A proline in a loop of the target, a DUF4936 domain-containing protein from Burkholderiales, presented its nonpolar ring to a nanobody. Beside it lay two helices carrying alanines, leucine, isoleucine and several charged side chains. All structures and outcomes here were computed, and none was checked by experiment.

The target sequence: MSDDFAALTATLPRSLFVYYRVPLAHQAAAREAINEIQQRLHEEHPGLTTRLMQRADTLEGSPEATWMEVYEHPNGVNAACEARLRDLADALPQGLIGARHVETFCPMASGL

The starting nanobody, numbered sequentially rather than by an antibody scheme: EVQLVESGGGLVQAGGSLRLSCVASGITLGNRLKAWYRQPPGNERDWVATIIAKYTLYADSVKGRFTVSRDNAKNTLYLQMNSLEPEDTATYYCWDQWHRIWGQGTLVTVSS

Here is the predicted structure of the unmutated complex.
């Protein structure tokens, strides 16, 4: 069953949102490691915008923080960039950060 | 040509110490992520230690016994291994995250 809605959303620039848990003891090292990955992607993908954020409403006493990486590009984050991010992240030391969860979003298709 | 060359392995009695070296050529170590891994006989390669900028991280099995460091003047990564146990017997490899390069490995055998 074809769906013109899926075809329409495929033309919009997509962004990646990547989140995971980070043990508090690892935050400084993890920050440097993610900065290194993001620097590499900037060099390889001109125009890429990256951010690294943390959950603002973390429960008191939690042994872990939750981080969000955001990747945006005016023309959308392409498959090569996404694959490269995965390769670089897969090479990180085991246990530095938790399992990475990737979500893909595009702008709402509205000219209002 | 970019290379990493490990040395300093050998046979040591349990409780002893060894210092491994990993000399880089064709690249500079800098402050970027470097790591030590080890492959016990008949097993998969396991993460041991990571250094990135001024931060170090260790696998639980080696914490307090192993110390990773680097000397950028000598372009050399070190792993100081103290209080060695038979379970530390493995081929030890250095890893450069940025260039995705392994060394050839150096064998450490810890006898009881």
């Amino acid at each position: 069953m074809s769906d013109d809605f899926a075809a329409l959303t495929a033309t919009l620039p997509r962004s990646l949102f990547v989140y995971y848990r980070v043990p508090l003891a690892h935050q400084a090292a993890a920050r440097e490691a993610i900065n290194e990955i993001q620097q590499r992607l900037h060099e390889e993908h001109p125009g890429l915008t990256t951010r690294l954020m943390q959950r603002a409403d973390t429960l008191e006493g939690s042994p872990e923080a939750t981080w969000m990486e955001v990747y945006e590009h005016p023309n959308g984050v392409n498959a090569a960039c996404e694959a490269r991010l995965r390769d670089l992240a897969d090479a990180l030391p085991q246990g530095l950060i938790g399992a990475r969860h990737v979500e893909t979003f595009c702008p709402m298709a509205s000219g209002l | 040509e970019v290379q990493l060359v490990e040395s300093g392995g050998g046979l040591v009695q349990a409780g002893g110490s060894l210092r491994l070296s990993c000399v880089a050529s064709g690249i500079t170590l800098g402050n970027r992520l470097k790591a030590w891994y080890r492959q016990p006989p008949g097993n998969e390669r396991d993460w041991v230690a990571t250094i990135i900028a001024k931060y170090t991280l260790y696998a639980d099995s080696v914490k307090g016994r192993f110390t990773v460091s680097r000397d950028n003047a000598k372009n050399t990564l070190y792993l100081q291994m103290n209080s060695l146990e038979p379970e530390d017997t493995a081929t030890y490899y250095c890893w450069d995250q940025w260039h995705r390069i392994w060394g050839q490995g150096t064998l450490v055998t810890v006898s009881s």

The binder's W47 and T50 rested on that proline, target P93. CDR1 met target E36, CDR2 covered the area around target A29, and CDR3 reached target R40, L88 and A91. Each mutant was made from the running best, initially this starting design, and compared with it.

## Mutant 1: L57F

L57F, in CDR2, underperformed badly in silico. The leucine had touched target H26 and L96. Phenylalanine kept the nonpolar character and added bulk, but the mutant could not be placed reliably on the target, so no contacts explained the loss.

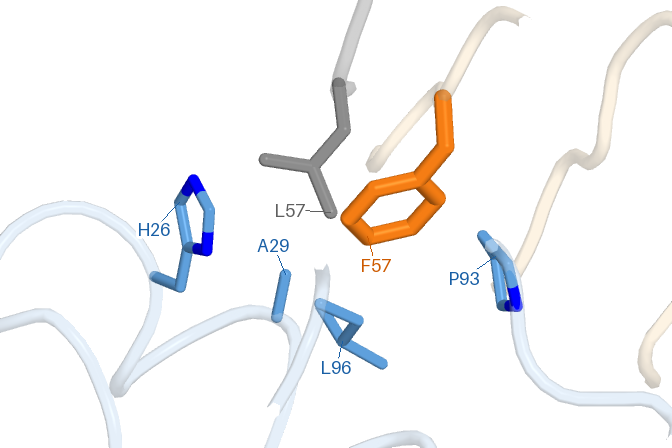
L57F near target H26, A29, P93 and L96, with the old side chain gray, the new one orange and target residues blue. Throughout, dashed lines are the polar contacts of just the one model drawn; the text goes by what most predictions agree on, which may be fewer bonds.

## Mutant 2: R32Y

The CDR1 mutation R32Y gave a large predicted loss. Arginine had lain against target E36, and the tyrosine version had no dependable binding mode. Removing a positive charge beside that glutamate may have been the cost.

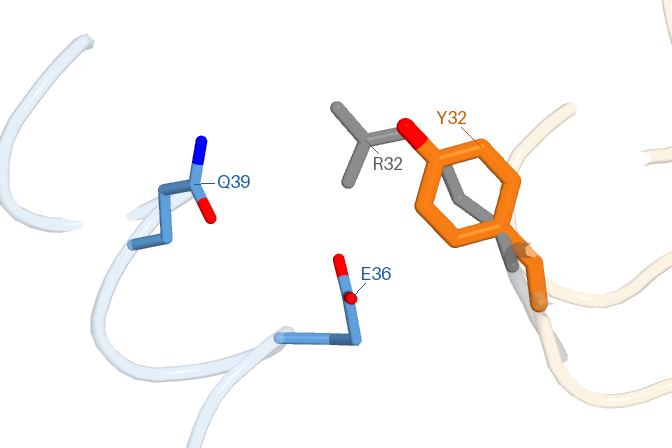
R32Y beside target E36 and Q39.

## Mutant 3: L33R and I52V

Together, L33R and I52V came out far behind in the prediction. Binder L33 in CDR1 had made a backbone hydrogen bond to target E36, while I52 in CDR2 had covered target A29, E32 and A33. The modelled complex became uncertain, and the added charge could not be separated from the shortened side chain.

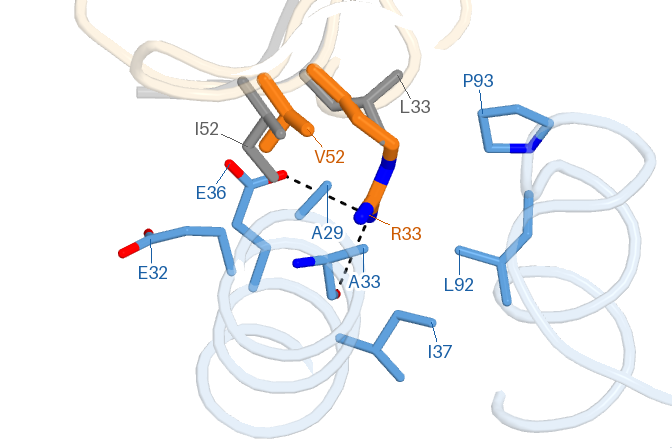
L33R and I52V with target A29, E32, A33, E36, I37, L92 and P93.

## Mutant 4: L57R

L57R was predicted to bind much more weakly. The leucine's contacts with target H26 and L96 gave way to an unresolved binding mode. A long, charged side chain probably suited this largely nonpolar spot poorly.

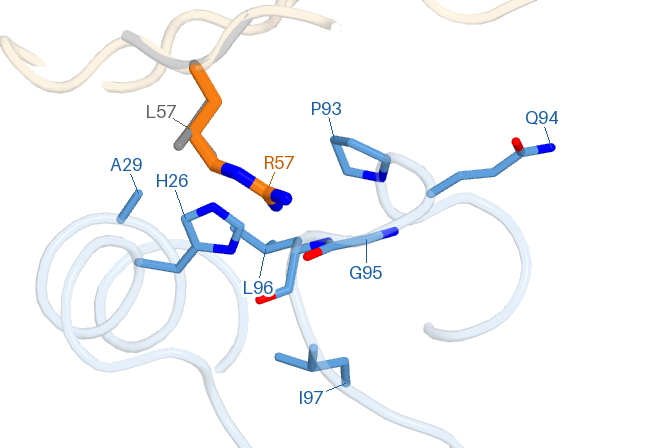
L57R, laid onto the earlier design's pose, near target H26, A29, P93 and L96.

## Mutant 5: I52L and Y55L

Combining I52L and Y55L in CDR2 was expected to reduce affinity sharply. The original residues had shared target A29 and E32, with the tyrosine also reaching A28. No trustworthy complex emerged, so neither the altered branching nor the missing ring could be singled out.

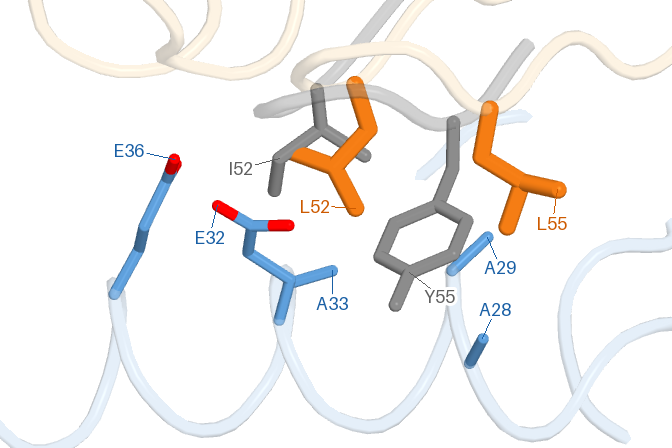
I52L and Y55L facing target A28, A29, E32, A33 and E36.

## Mutant 6: Q97H

Q97H, in CDR3, outperformed the starting design in silico. Glutamine had hydrogen-bonded to the backbone of target L88 and touched A91. Histidine kept both interactions and also nestled against target I37, L88 and L92. Its ring apparently filled more of this nonpolar recess while preserving the polar anchor. This mutant became the running best.

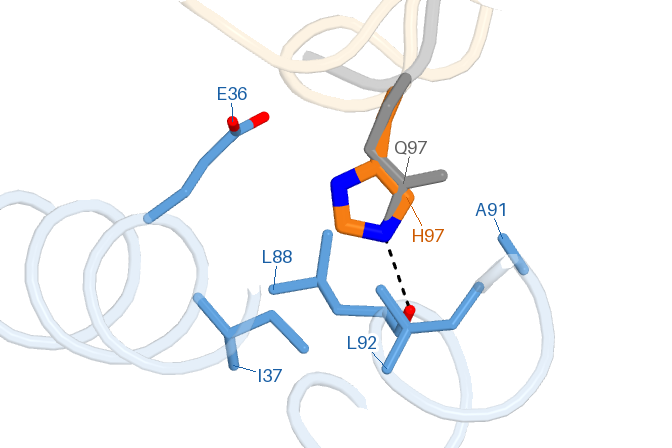
Q97H among target E36, I37, L88, A91 and L92.

## Mutant 7: L33W and L57F

Adding L33W and L57F produced a predicted gain. Where binder L33 had offered a backbone hydrogen bond to target E36, tryptophan spread across target A33, E36, I37, A91 and L92, bridging the helices. F57 retained the leucine's contacts in this background, target H26, A29 and L96, and added P93. Binder H97 meanwhile traded target I37 for E36.

L57F alone had done badly in the starting design, so its effect seemed to depend on W33, H97 or both. L33W was never tested alone, and the credit went to the pair. Both were carried forward with H97.

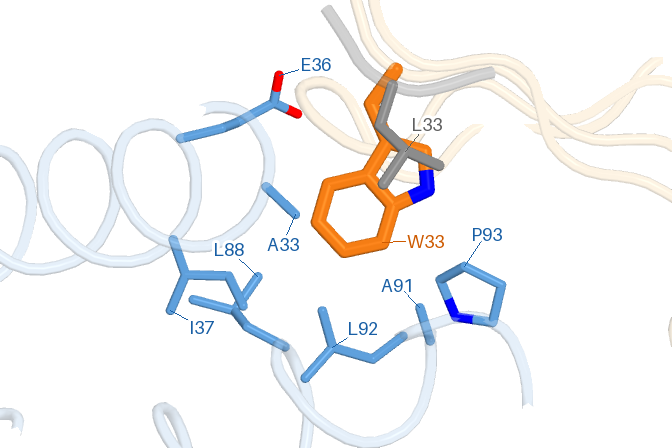
L33W with target A33, E36, I37, L88, A91, L92 and P93.

## Mutant 8: A53N and W98T

A53N with W98T fell far behind the running best in the prediction. A53 in CDR2 had only grazed target E32, and asparagine found no stable partner. W98 in CDR3 had lain along target E36, Q39, R40 and E43, with backbone hydrogen bonds to E36 and R40. Threonine offered just a hydrogen bond to E36, and binder H97 lost hold of target L88. The missing tryptophan was the likelier cause, though it was not isolated.

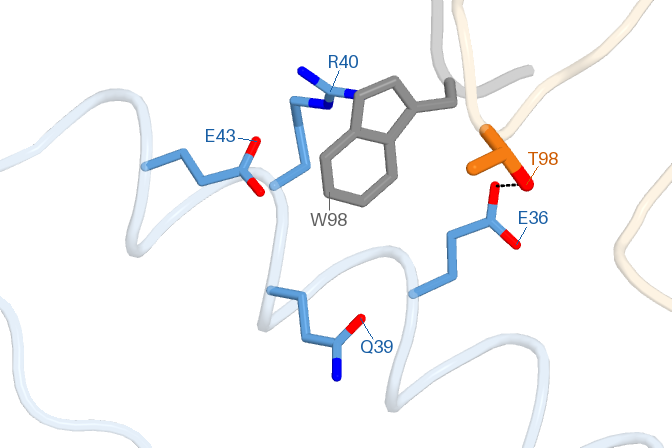
W98T opposite target E36, Q39, R40 and E43.

## Mutant 9: W33K

A large predicted loss followed W33K. The indole had covered target A33, E36, I37, A91 and L92, whereas the lysine mutant found no convincing placement. Although E36 offered an opposite charge, the mostly nonpolar patch probably made a poor home for lysine.

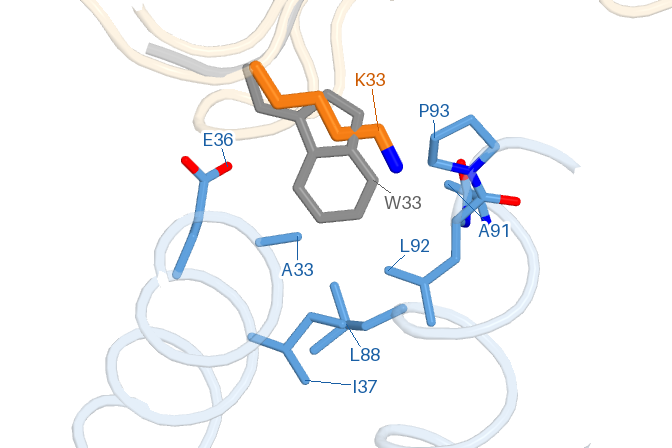
W33K, laid onto the earlier design's pose, near target A33, E36, I37, A91 and L92.

## Mutant 10: F57H

F57H performed about as well as the running best in silico. Histidine retained target H26, P93 and L96 but no longer reached A29, and binder H97 stopped resting against target E36. A smaller, more polar ring seemed adequate here. The running best kept F57.

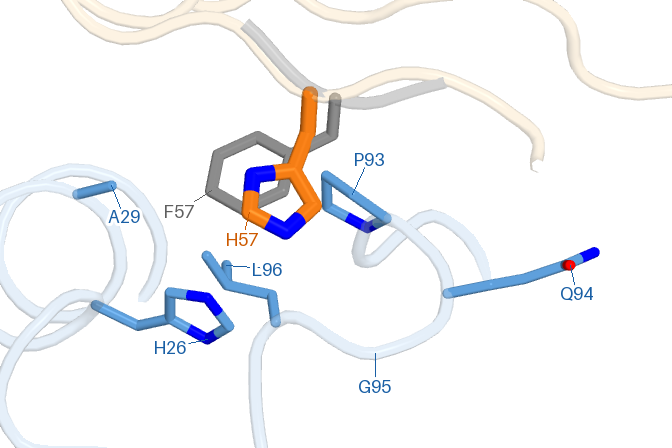
F57H near target H26, A29, P93 and L96.

## Mutant 11: F57A

F57A was expected to reduce affinity greatly. Of the phenylalanine's contacts with target H26, A29, P93 and L96, only a faint touch on P93 survived. Binder W47 also came away from target P93 and Q94, suggesting that the ring had helped seat its neighbour on the loop.

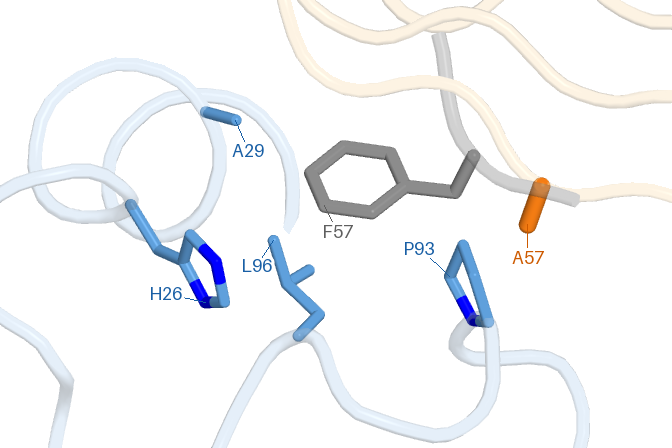
F57A with target H26, A29, P93 and L96.

## Mutant 12: Y55R

Y55R underperformed by a wide margin in silico. Tyrosine had covered target A28 and A29. Arginine kept A29 but left A28 and hydrogen-bonded to target H26. Binder W47, F57 and W95 lost target Q94, A29 and A91, respectively, so the new bond apparently could not offset a wider disturbance.

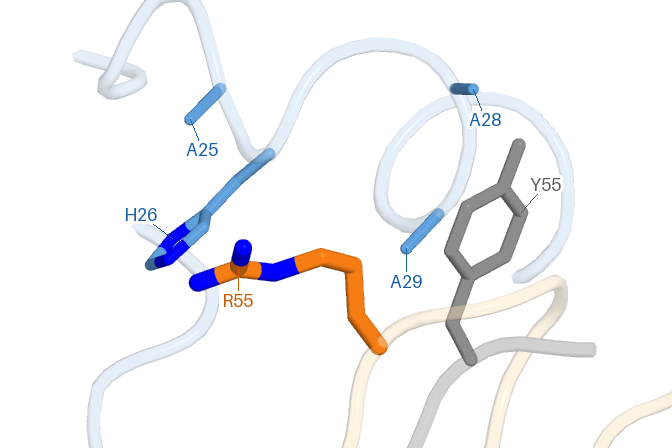
Y55R beside target A25, H26, A28 and A29.

## Mutant 13: W98N and R100Y

The CDR3 pair W98N and R100Y was predicted to bind far more weakly. Asparagine preserved only the backbone hydrogen bond to target R40 from the tryptophan's broad footprint. R100 had touched target L88 and formed a salt bridge with D87 while sitting near the like-charged R84; tyrosine leaned on target R40 instead. Binder H97 also lost its hydrogen bonds to target E36 and L88. Either mutation could have been responsible.

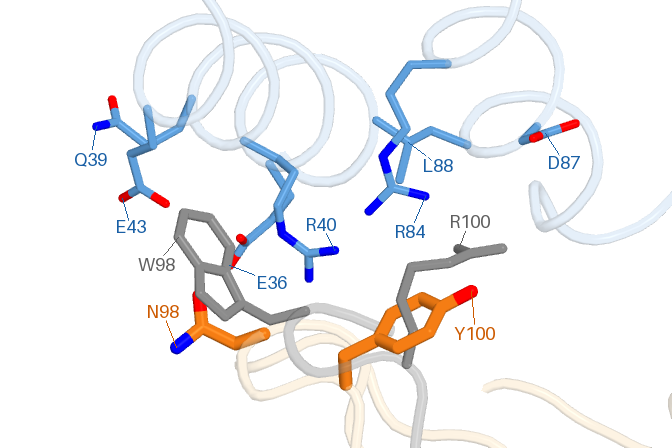
W98N and R100Y with target E36, Q39, R40, E43, R84, D87 and L88.

## Mutant 14: W33D and Y55H

W33D plus Y55H brought a steep predicted loss. The old rings had covered the target patch around I37 and L92 and the alanines A28 and A29, and the mutant's position could not be established. Aspartate on a nonpolar patch beside target E36 looked unfavourable, although Y55H may have contributed.

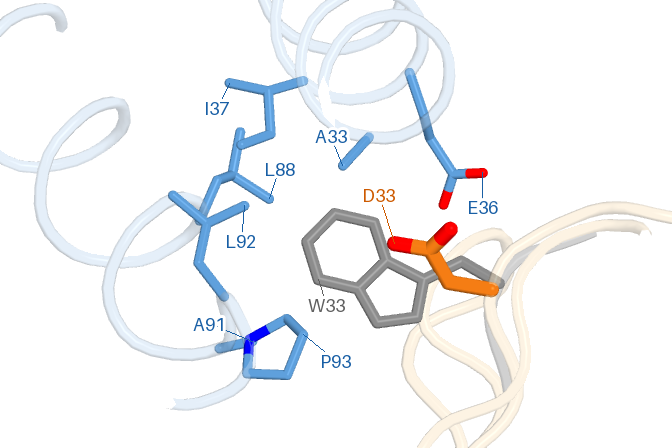
W33D, laid onto the earlier design's pose, near target A33, E36, I37, A91 and L92.

## Mutant 15: Y55N

In the prediction, Y55N came out far behind. Asparagine still touched target A29 but missed A28. Farther away, binder H97 lost its hydrogen bond to target L88, and W98 its backbone bond to target E36. Because this substitution was neutral, unwanted charge could not be the whole problem at binder position 55.

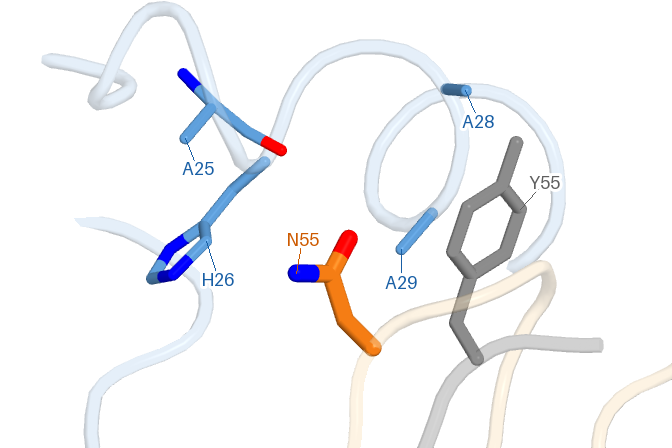
Y55N next to target A25, H26, A28 and A29.

## Mutant 16: W33N and W98Y

Pairing W33N with W98Y was expected to cut affinity substantially. Asparagine merely brushed the patch that binder W33 had covered. Y98 still lay along target E36, Q39 and R40 and hydrogen-bonded to E43, but lacked the tryptophan's backbone bonds. New contacts from binder R32 to target E36 and Q39 did not compensate, and neither mutation was isolated.

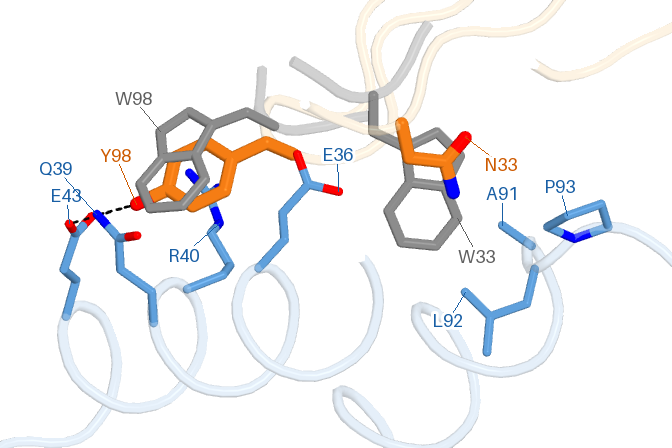
W98Y and W33N with target E36, Q39, R40, E43, A91, L92 and P93.

## Mutant 17: Y55K

Y55K underperformed heavily in silico. Like arginine, lysine exchanged target A28 for H26 while keeping A29, and binder W47, F57 and W95 shed the same contacts. Every single replacement of Y55 had lost A28, suggesting that the flat ring covered these alanines in a way that flexible or short polar side chains could not.

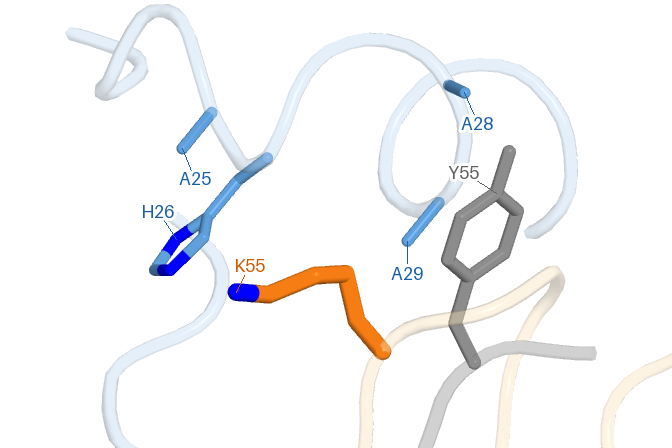
Y55K beside target A25, H26, A28 and A29.

## Mutant 18: R100Q

R100Q was predicted to bind more tightly. Glutamine kept the contact with target L88, gave up the salt bridge to D87 and removed the positive charge near R84. Relief of that repulsion plausibly outweighed the lost ion pair. The earlier R100Y had also removed the charge, but had left L88 and come with W98N. Q100 joined the running best.

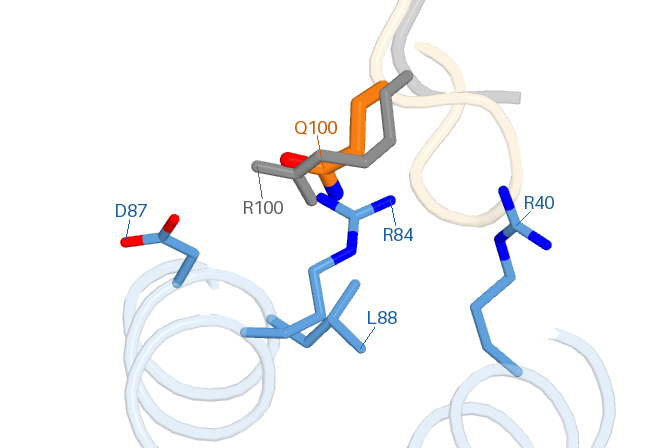
R100Q among target R40, R84, D87 and L88.

## Mutant 19: F57Q

F57Q led to a large predicted loss. Glutamine kept target P93 and gained a hydrogen bond to the backbone of Q94, but lost A29 and L96. As with alanine, binder W47 came off target P93 and Q94. The bond apparently could not replace the ring's surface.

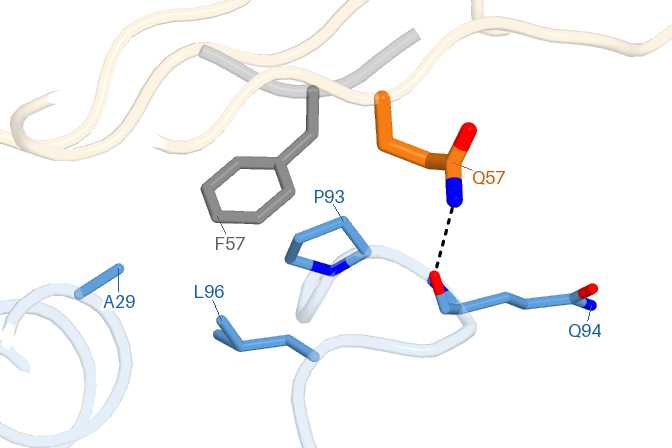
F57Q near target A29, P93, Q94 and L96.

## What the predictions favored

The overall best was mutant 18, which carried L33W, L57F, Q97H and R100Q. It came out far ahead of the starting design in the prediction, with a confidently modelled interface.

Its sequence: EVQLVESGGGLVQAGGSLRLSCVASGITLGNRWKAWYRQPPGNERDWVATIIAKYTFYADSVKGRFTVSRDNAKNTLYLQMNSLEPEDTATYYCWDHWHQIWGQGTLVTVSS

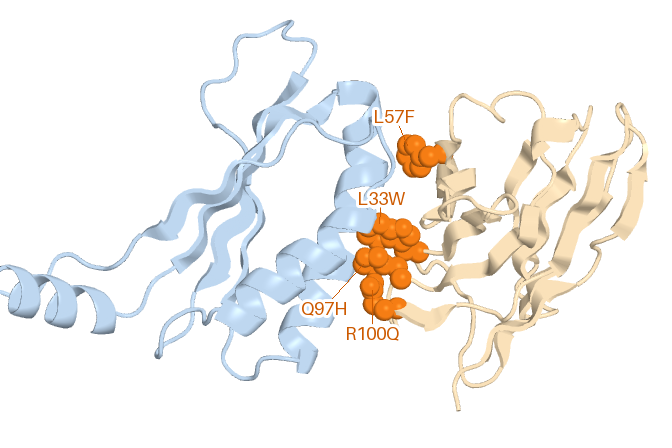
The final complex, with the target pale blue, the binder pale orange and side chains that differ from the start as orange spheres.

The predictions favored rings over the target's nonpolar surfaces. Binder W33 spanned target A33, I37, A91 and L92, and Y55 covered target A28 and A29. Once W33 and H97 were present, binder position 57 did best with phenylalanine or histidine against target P93 and L96, alongside W47, T50 and I52 around the proline.

The polar side of the site suited a mixture of surface contact and hydrogen bonding. Binder H97 bonded to target E36 and the L88 backbone, while W98 lay along the target helix from E36 to E43, anchored through its own backbone. Binder R32 formed a salt bridge with target E36 and a hydrogen bond to Q39. At binder position 100, near target R84, neutral glutamine was preferred to arginine.

The changes to avoid were charged or small polar residues at binder positions 33 and 55, and alanine, glutamine or arginine at 57. Replacing I52 or W98 also looked risky, though both were changed only in pairs. For this target, the predictions generally favored keeping broad ring contacts over trading them for a new hydrogen bond.